Shaping an antibody interface against an SseB N-terminal domain protein

The starting design is an antibody Fv, made of a VH and a VL chain, modelled against an SseB protein N-terminal domain-containing protein from Eubacteriales.

Target sequence, possibly a single domain of the protein: MNDHTHTDKTLQGNNKIESAIAALQQEPSQEMLAHVLTVIRRRMNEHGELIIAVDPSSAASGLQIQAIQTDDGRKWWAAFTSFDEELKGSGSVMSTFLTDMKQLFNSAITADNIQGIIINPWNRTIMLDKVLLRIILG

Starting design: VH: QITLKESGPTLVKPTQTLTLTCTFSGFSKSTSFVPDSWIRQPPGKALEWLASINSLGILLYNPSLKSRLTVTKDTSKNQVVLTMTNMDPVDTATYYCARVVDDIIEYWGQGTLVTVSS VL: DIQMTQSPSSLSTSVGDRVTITCRASQDIRNKLAWYQQKPGKAPKLLIYDASSLQSGVASRFSGSGSGTDFTFTISSLQPEDVATYFCQQDLTMLYTFGQGTKLEIK

Every structure here is a model, and every verdict on binding comes from a computed assessment of the interface, not a measurement. Numbering is sequential along each chain. Binder residues carry the prefix VH or VL, and residues without one belong to the target.

The Fv rests mainly on two loops. In CDR-H2, VH L56 lies against T125 and M127, VH I58 against I118, P121 and W122, and VH L60 against G89 and W122. In CDR-L3, VL M94 contacts K88 and W122 and shares a backbone hydrogen bond with K88, flanked by VL T93 on L87 and VL L95 on G91. Salt bridges join VH D103 to K88 and VL R30 to D84. This design is the first baseline, meaning the best so far, from which each trial is made and against which it is judged.

Trial 1. VH S52T + VH L60I + VL T93N changes a serine that grazes W122, the leucine on G89 and W122, and the threonine on L87. The variant performs about level with the baseline in silico and is not kept. Both VH replacements reproduce the old contacts, while VL N93 trades L87 for a backbone hydrogen bond with G89. Gains elsewhere, including a salt bridge from VH D102 to R124, may offset losses such as the bond between VL M94 and K88.

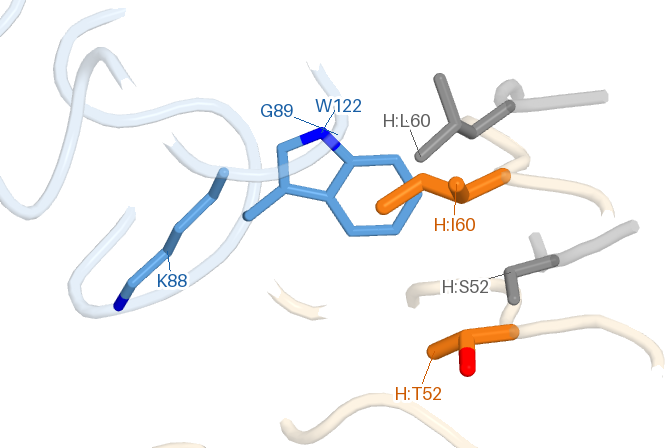
VH L60I and VH S52T beside K88, G89 and W122, with old side chains gray, new ones orange and target residues blue. Dashes in these pictures mark polar contacts in a single prediction; the text counts only contacts that most of the models share.

Trial 2. VH F33Y adds a hydroxyl to the CDR-H1 ring that rests on Q25. The mutation is predicted to boost binding and enters the baseline. The tyrosine still rests on Q25, and VL Q27 gains a hydrogen bond to the backbone of G91. A more polar ring may suit these polar surroundings, but the hydroxyl has no evident partner, so the local contacts do not explain the gain.

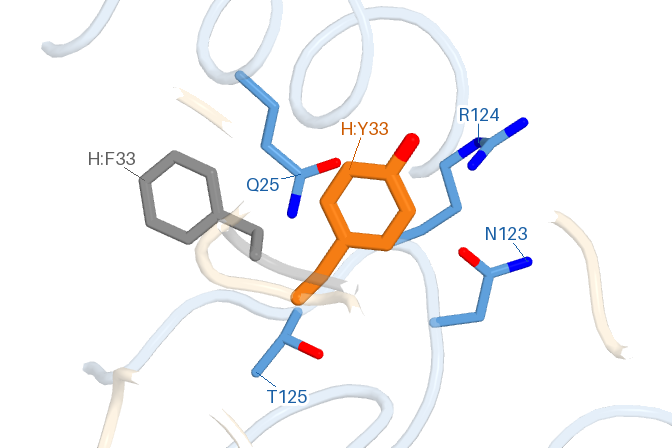
VH F33Y with Q25, N123, R124 and T125.

Trial 3. VH L56Y + VL M94R replaces the leucine on T125 and M127 and the methionine on K88 and W122. The pair outperforms the baseline in silico, and both are carried forward. VH Y56 covers the same residues as the leucine. VL R94 keeps the methionine's contacts and adds hydrogen bonds to N123 and the W122 backbone, while the VL Q27 bond disappears. The new bonds and broader ring plausibly outweigh the cost of a positive charge near K88, though neither mutation can be credited alone.

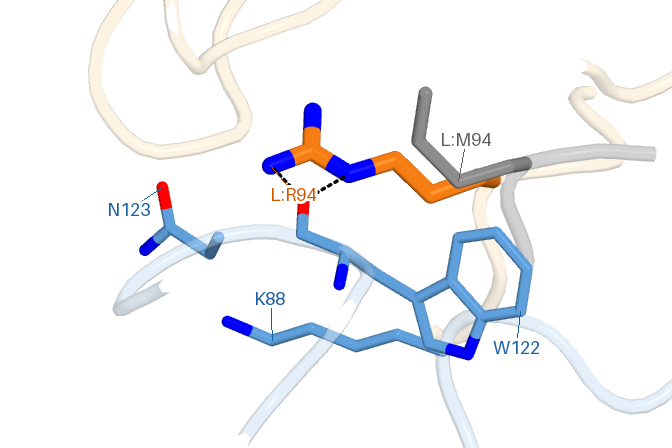
VL M94R with K88, W122 and N123.

Trial 4. VH N54G + VH I58Y + VH D102S alters an asparagine that now only brushes P121, the isoleucine on I118, P121 and W122, and a CDR-H3 aspartate paired with R124 in this baseline. Predicted binding falls sharply, and the set is dropped. No reliable bound arrangement emerges, so there are no new contacts to read. Crowding by the tyrosine, a looser loop and a lost salt bridge are all possible causes.

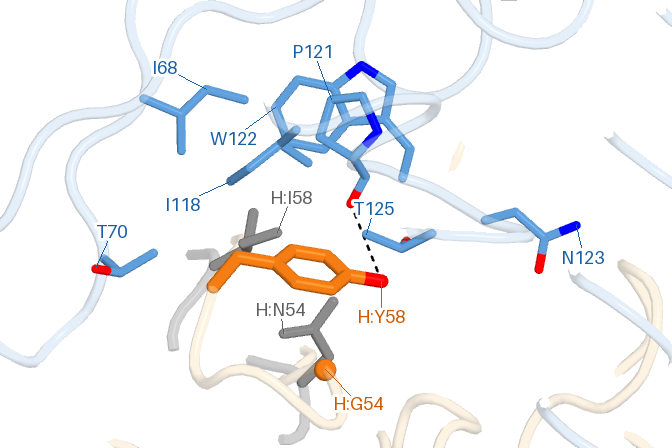
VH I58Y and VH N54G near I118, P121 and W122.

Trial 5. In VH T31D + VL R30M + VL L92I, the threonine has no steady partner, the CDR-L1 arginine pairs with D84, and the leucine skims L87 and K88. The variant underperforms in silico, so the baseline stands. VL I92 settles against L87 and VH D31 stays free, but VL M30 hardly reaches D84. Neutral methionine cannot form the salt bridge, which is the likeliest cost.

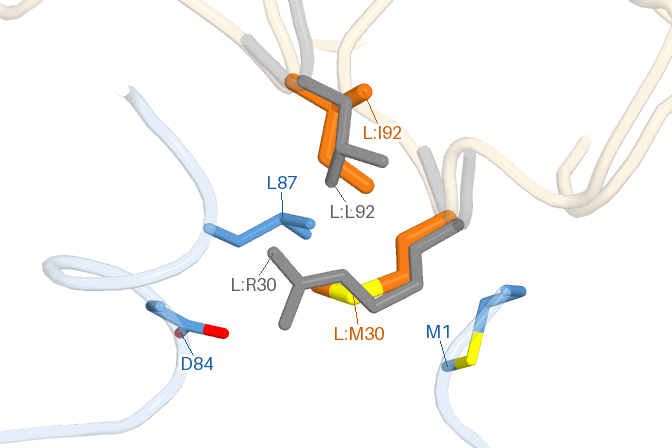
VL L92I and VL R30M with D84 and L87.

Trial 6. VH Y56D + VH I58V shrinks the CDR-H2 side chains that cover T125 and M127 and the patch of I118, P121 and W122. The pair is predicted to diminish binding and is set aside. VH D56 retains only M127, VH V58 retains only W122, and VH Y33 leaves Q25. The smaller residues probably bury less of this largely nonpolar surface.

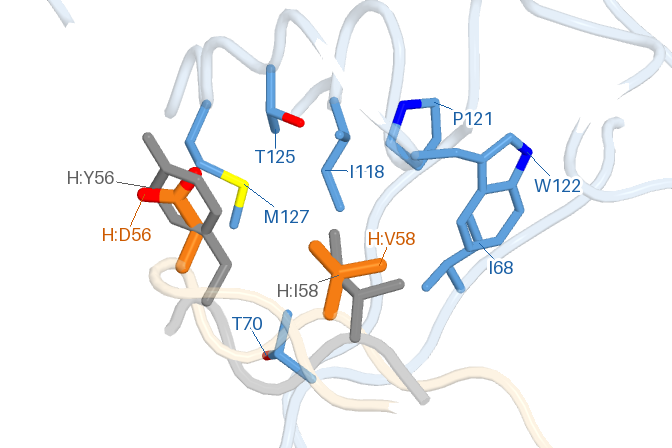
VH I58V and VH Y56D with I118, P121, W122, T125 and M127.

Trial 7. VH Y33S + VH I58F + VL T93W removes the ring on Q25 and introduces rings at the isoleucine on I118, P121 and W122 and the threonine on L87 and K88. It underperforms by a wide margin in silico and is discarded. The model cannot place the Fv with confidence. Either new ring may be too bulky, or the lost tyrosine may matter, and the trial cannot separate these effects.

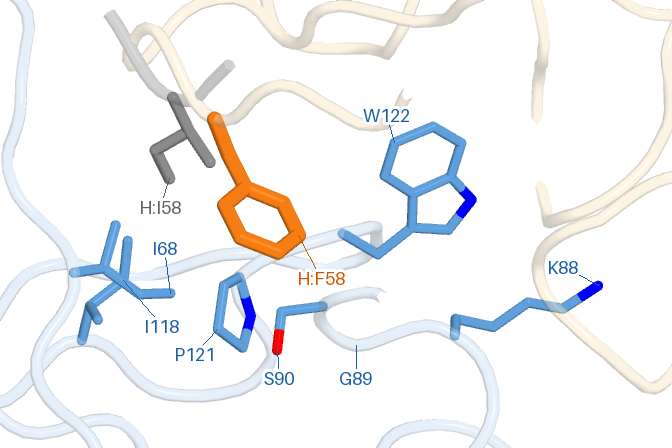
VH I58F near I68, I118, P121 and W122.

Trial 8. VH Y33E + VH D102L exchanges the tyrosine on Q25 and the aspartate paired with R124. Together they are predicted to diminish binding greatly, and neither is kept. VH E33 finds no lasting contact, and VH L102 only grazes Q26 and N123. New hydrogen bonds from VH D103 to N123 and from the VL D91 backbone to K88 apparently cannot make up for the lost ring packing and charge pair.

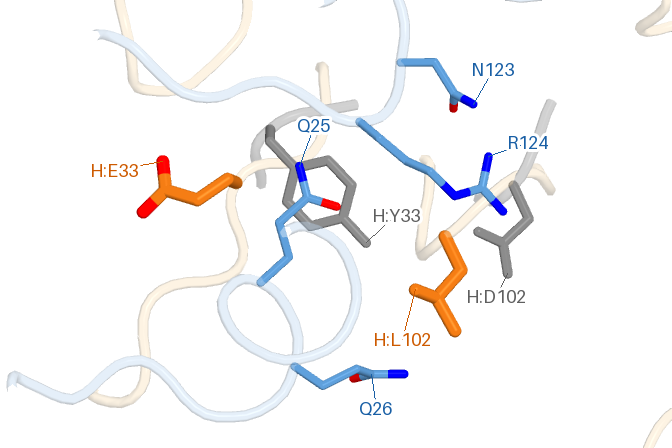
VH D102L and VH Y33E with Q25, Q26, N123 and R124.

Trial 9. VH D103K + VL T93D reverses the CDR-H3 charge that pairs with K88 and puts an acid in place of the threonine on L87 and K88. The variant falls far behind the baseline in silico and is rejected. Its position on the target is uncertain. A reasonable inference is that the lysine repels K88, although a charge beside nonpolar L87 could also be costly.

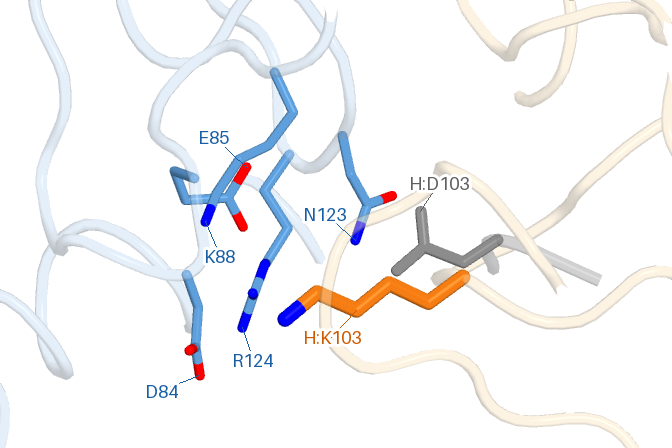
VH D103K with D84, E85, K88 and R124.

Trial 10. VH Y56T changes only the tyrosine lying over T125 and M127. This is predicted to diminish binding severely, so the tyrosine stays. No dependable complex is obtained, but the single mutation shows that the prediction is sensitive to this position. A short, branched threonine probably cannot span the surface that leucine or tyrosine covers.

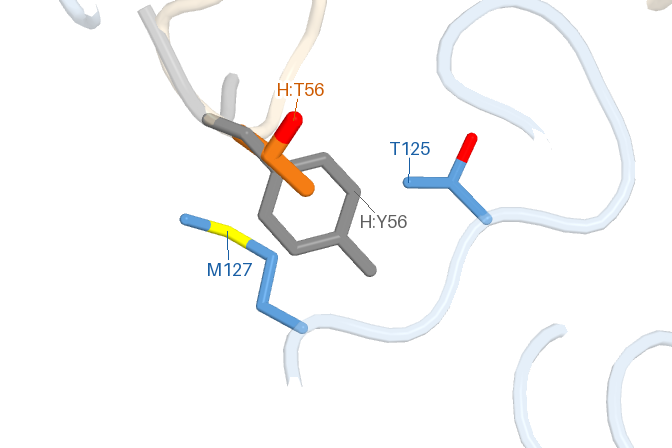
VH Y56T with T125 and M127.

Trial 11. VH Y56N + VL L92F replaces the same tyrosine on T125 and M127, along with the leucine skimming L87 and K88. The pair underperforms in silico and is not adopted. VL F92 lies against L87, while VH N56 holds M127 but loses T125, as aspartate does. Reduced coverage is again the likely cause, though the contacts do not explain why these two variants suffer less than the one with threonine.

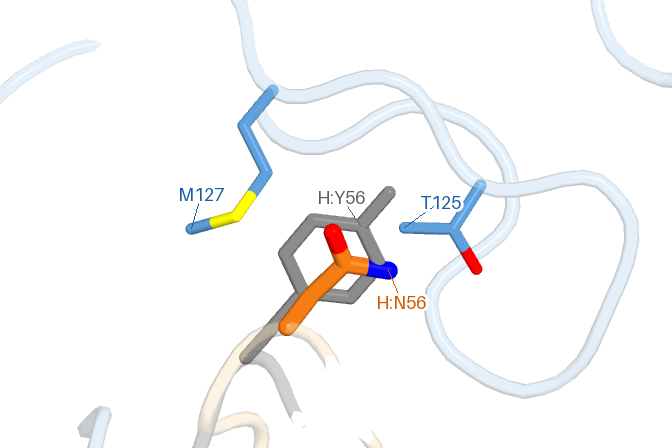
VH Y56N with T125 and M127.

Trial 12. VH Y33L + VH G57L + VL R94S alters the tyrosine on Q25, a glycine sharing a backbone hydrogen bond with D71, and the arginine engaging K88, W122 and N123. Computed binding drops steeply, leaving the baseline unchanged. VH L33 contacts L24, Q25 and P28, and VH L57 touches D71 without the hydrogen bond. VL S94 keeps K88 but loses W122 and N123. These losses seem to outweigh the new packing and added polar contacts from VH N54 and VH D103.

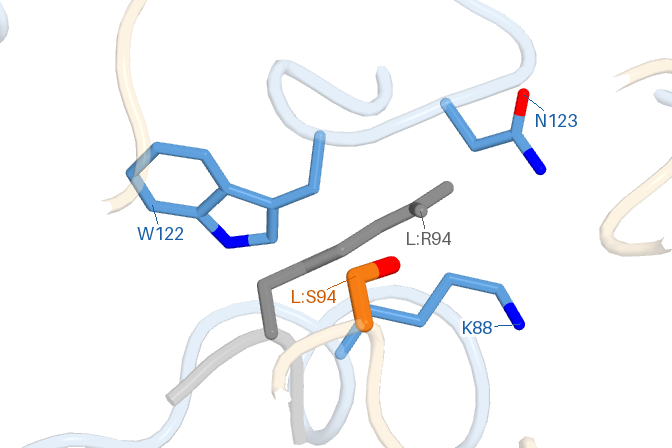
VL R94S with K88, W122 and N123.

Trial 13. VH T31N + VH V34A + VH L60G changes two CDR-H1 residues with no steady target contact and the leucine on W122. The set is predicted to diminish binding and is left behind. VH G60 makes no stable contact, VH I58 slips off W122, and VH G57 loses its bond to D71, while hydrogen bonds around K88 rearrange. The leucine may help seat all of CDR-H2, though indirect effects from CDR-H1 remain possible.

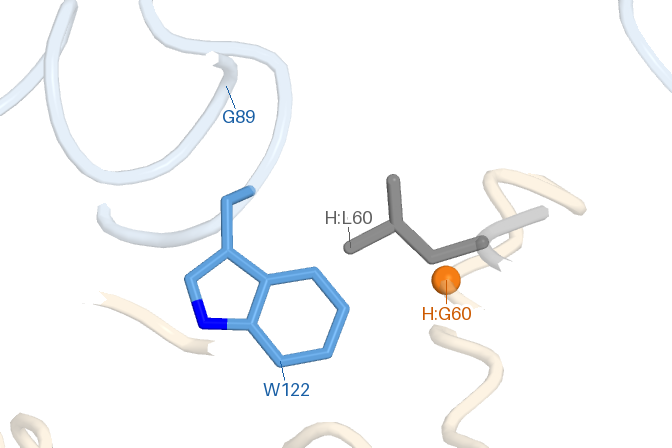
VH L60G with G89 and W122.

Trial 14. VH Y33L + VH Y56T + VH D103Y replaces the ring on Q25, the ring on T125 and M127, and the acid paired with K88. The combination underperforms heavily in silico and is dropped, with no trustworthy placement to inspect. Since VH Y56T alone produces a large predicted loss, little can be inferred about the other two mutations.

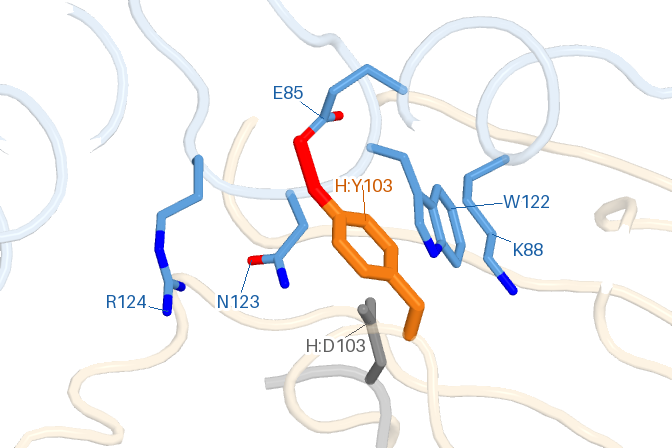
VH D103Y with E85, K88, W122, N123 and R124.

Trial 15. VH I58W puts the largest side chain in place of the isoleucine on I118, P121 and W122. It is predicted to diminish binding drastically, and isoleucine is retained. The model finds no convincing complex, as with the sets containing tyrosine or phenylalanine here. With this mutation isolated, the inference that the site lacks room for a large ring becomes stronger.

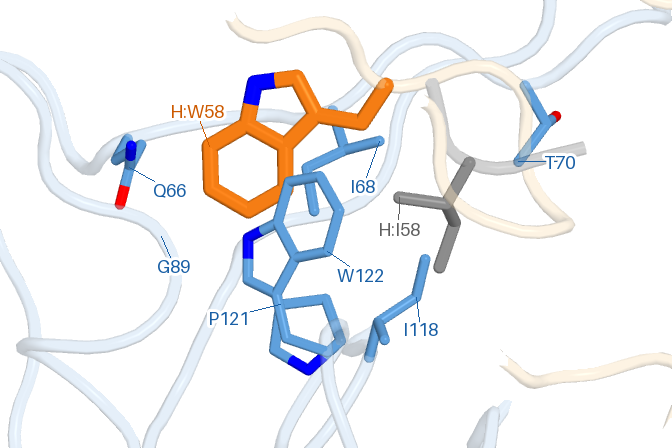
VH I58W with I68, T70, I118, P121 and W122.

Trial 16. VH L60I + VL R30H + VL R94Q changes the leucine on W122, the arginine paired with D84, and the arginine engaging K88, W122 and N123. In silico the variant greatly underperforms, and it is not kept. The Fv shifts, making new hydrogen bonds to Q25 and Q69 but losing the salt bridge to R124. VH I60 still meets W122, whereas VL H30 has no steady partner and VL Q94 only brushes P121 and W122. As VH L60I also appears in the neutral first trial, the lost arginines are the likelier cause.

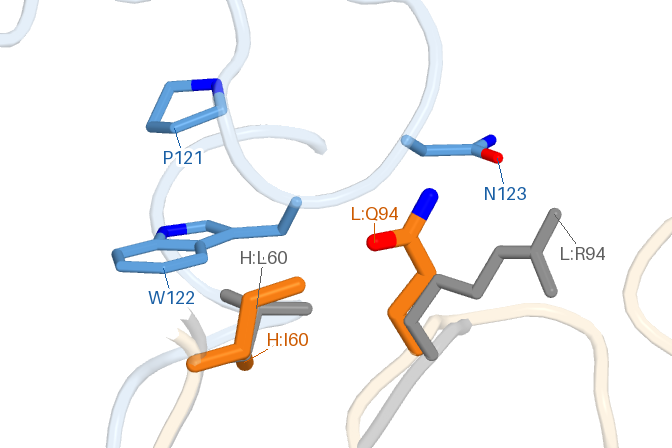
VL R94Q and VH L60I with P121, W122 and N123, the old binder overlaid on the new pose.

Trial 17. VH T31R + VH S32G + VL L95F alters two CDR-H1 residues without steady partners and the CDR-L3 leucine now resting on G89. The set is predicted to boost binding and becomes the baseline. VL F95 spreads over G89, S90 and G91, while VH R31 and VH G32 lightly touch Q25, which VH Y33 leaves. A flat ring plausibly suits the exposed backbone of this glycine-rich stretch, but its effect cannot be separated from the CDR-H1 changes.

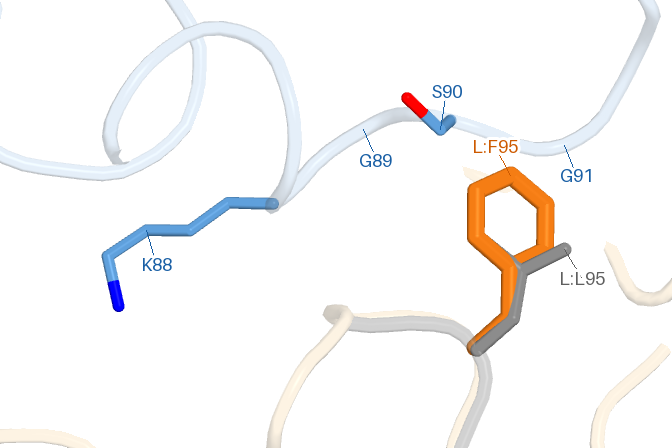
VL L95F with K88, G89, S90 and G91.

The best design overall is that of trial 17, carrying VH T31R + VH S32G + VH F33Y + VH L56Y + VL M94R + VL L95F. It far outperforms the starting design in silico, and its interface is modelled with confidence.

Final design: VH: QITLKESGPTLVKPTQTLTLTCTFSGFSKSRGYVPDSWIRQPPGKALEWLASINSYGILLYNPSLKSRLTVTKDTSKNQVVLTMTNMDPVDTATYYCARVVDDIIEYWGQGTLVTVSS VL: DIQMTQSPSSLSTSVGDRVTITCRASQDIRNKLAWYQQKPGKAPKLLIYDASSLQSGVASRFSGSGSGTDFTFTISSLQPEDVATYFCQQDLTRFYTFGQGTKLEIK

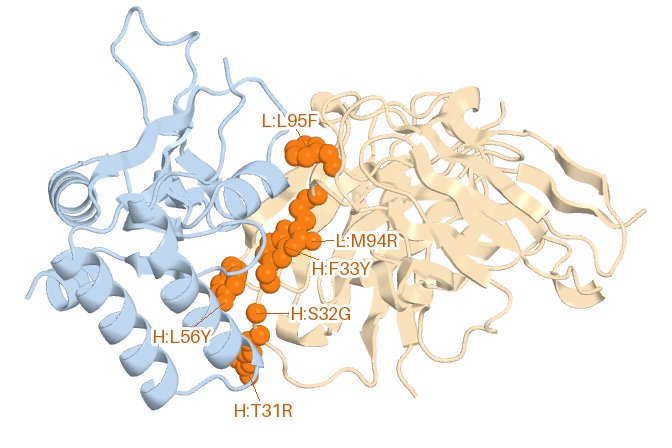
The whole final complex, with the target pale blue, the binder pale orange and side chains that differ from the start as orange spheres.

Against this target, the predictions favor closely fitted packing around W122, supported by charge pairs. In CDR-H2, that means a large residue such as VH Y56, which in the final model covers T125 and M127 and hydrogen bonds to the T125 backbone. It also means medium aliphatic side chains, with VH I58 on I118 and P121 and VH L60 on W122, and a glycine, VH G57, bonded to the D71 backbone. In CDR-H1, tyrosine is preferred at VH position 33, where it ends up against W122 and N123.

In CDR-L3, the favored design has a long hydrogen bond donor, VL R94, reaching across K88 to W122, and an aromatic VL F95 over G89 to G91. An acidic VH D103 faces K88, and a basic VL R30 faces D84. Support for these four choices comes only from combined mutations. The predictions argue against short polar residues at VH position 56 and aromatic rings at VH position 58 and, less directly, against stripping the side chain from VH L60, shortening VL R94, or breaking the salt bridges to D84, K88 and R124.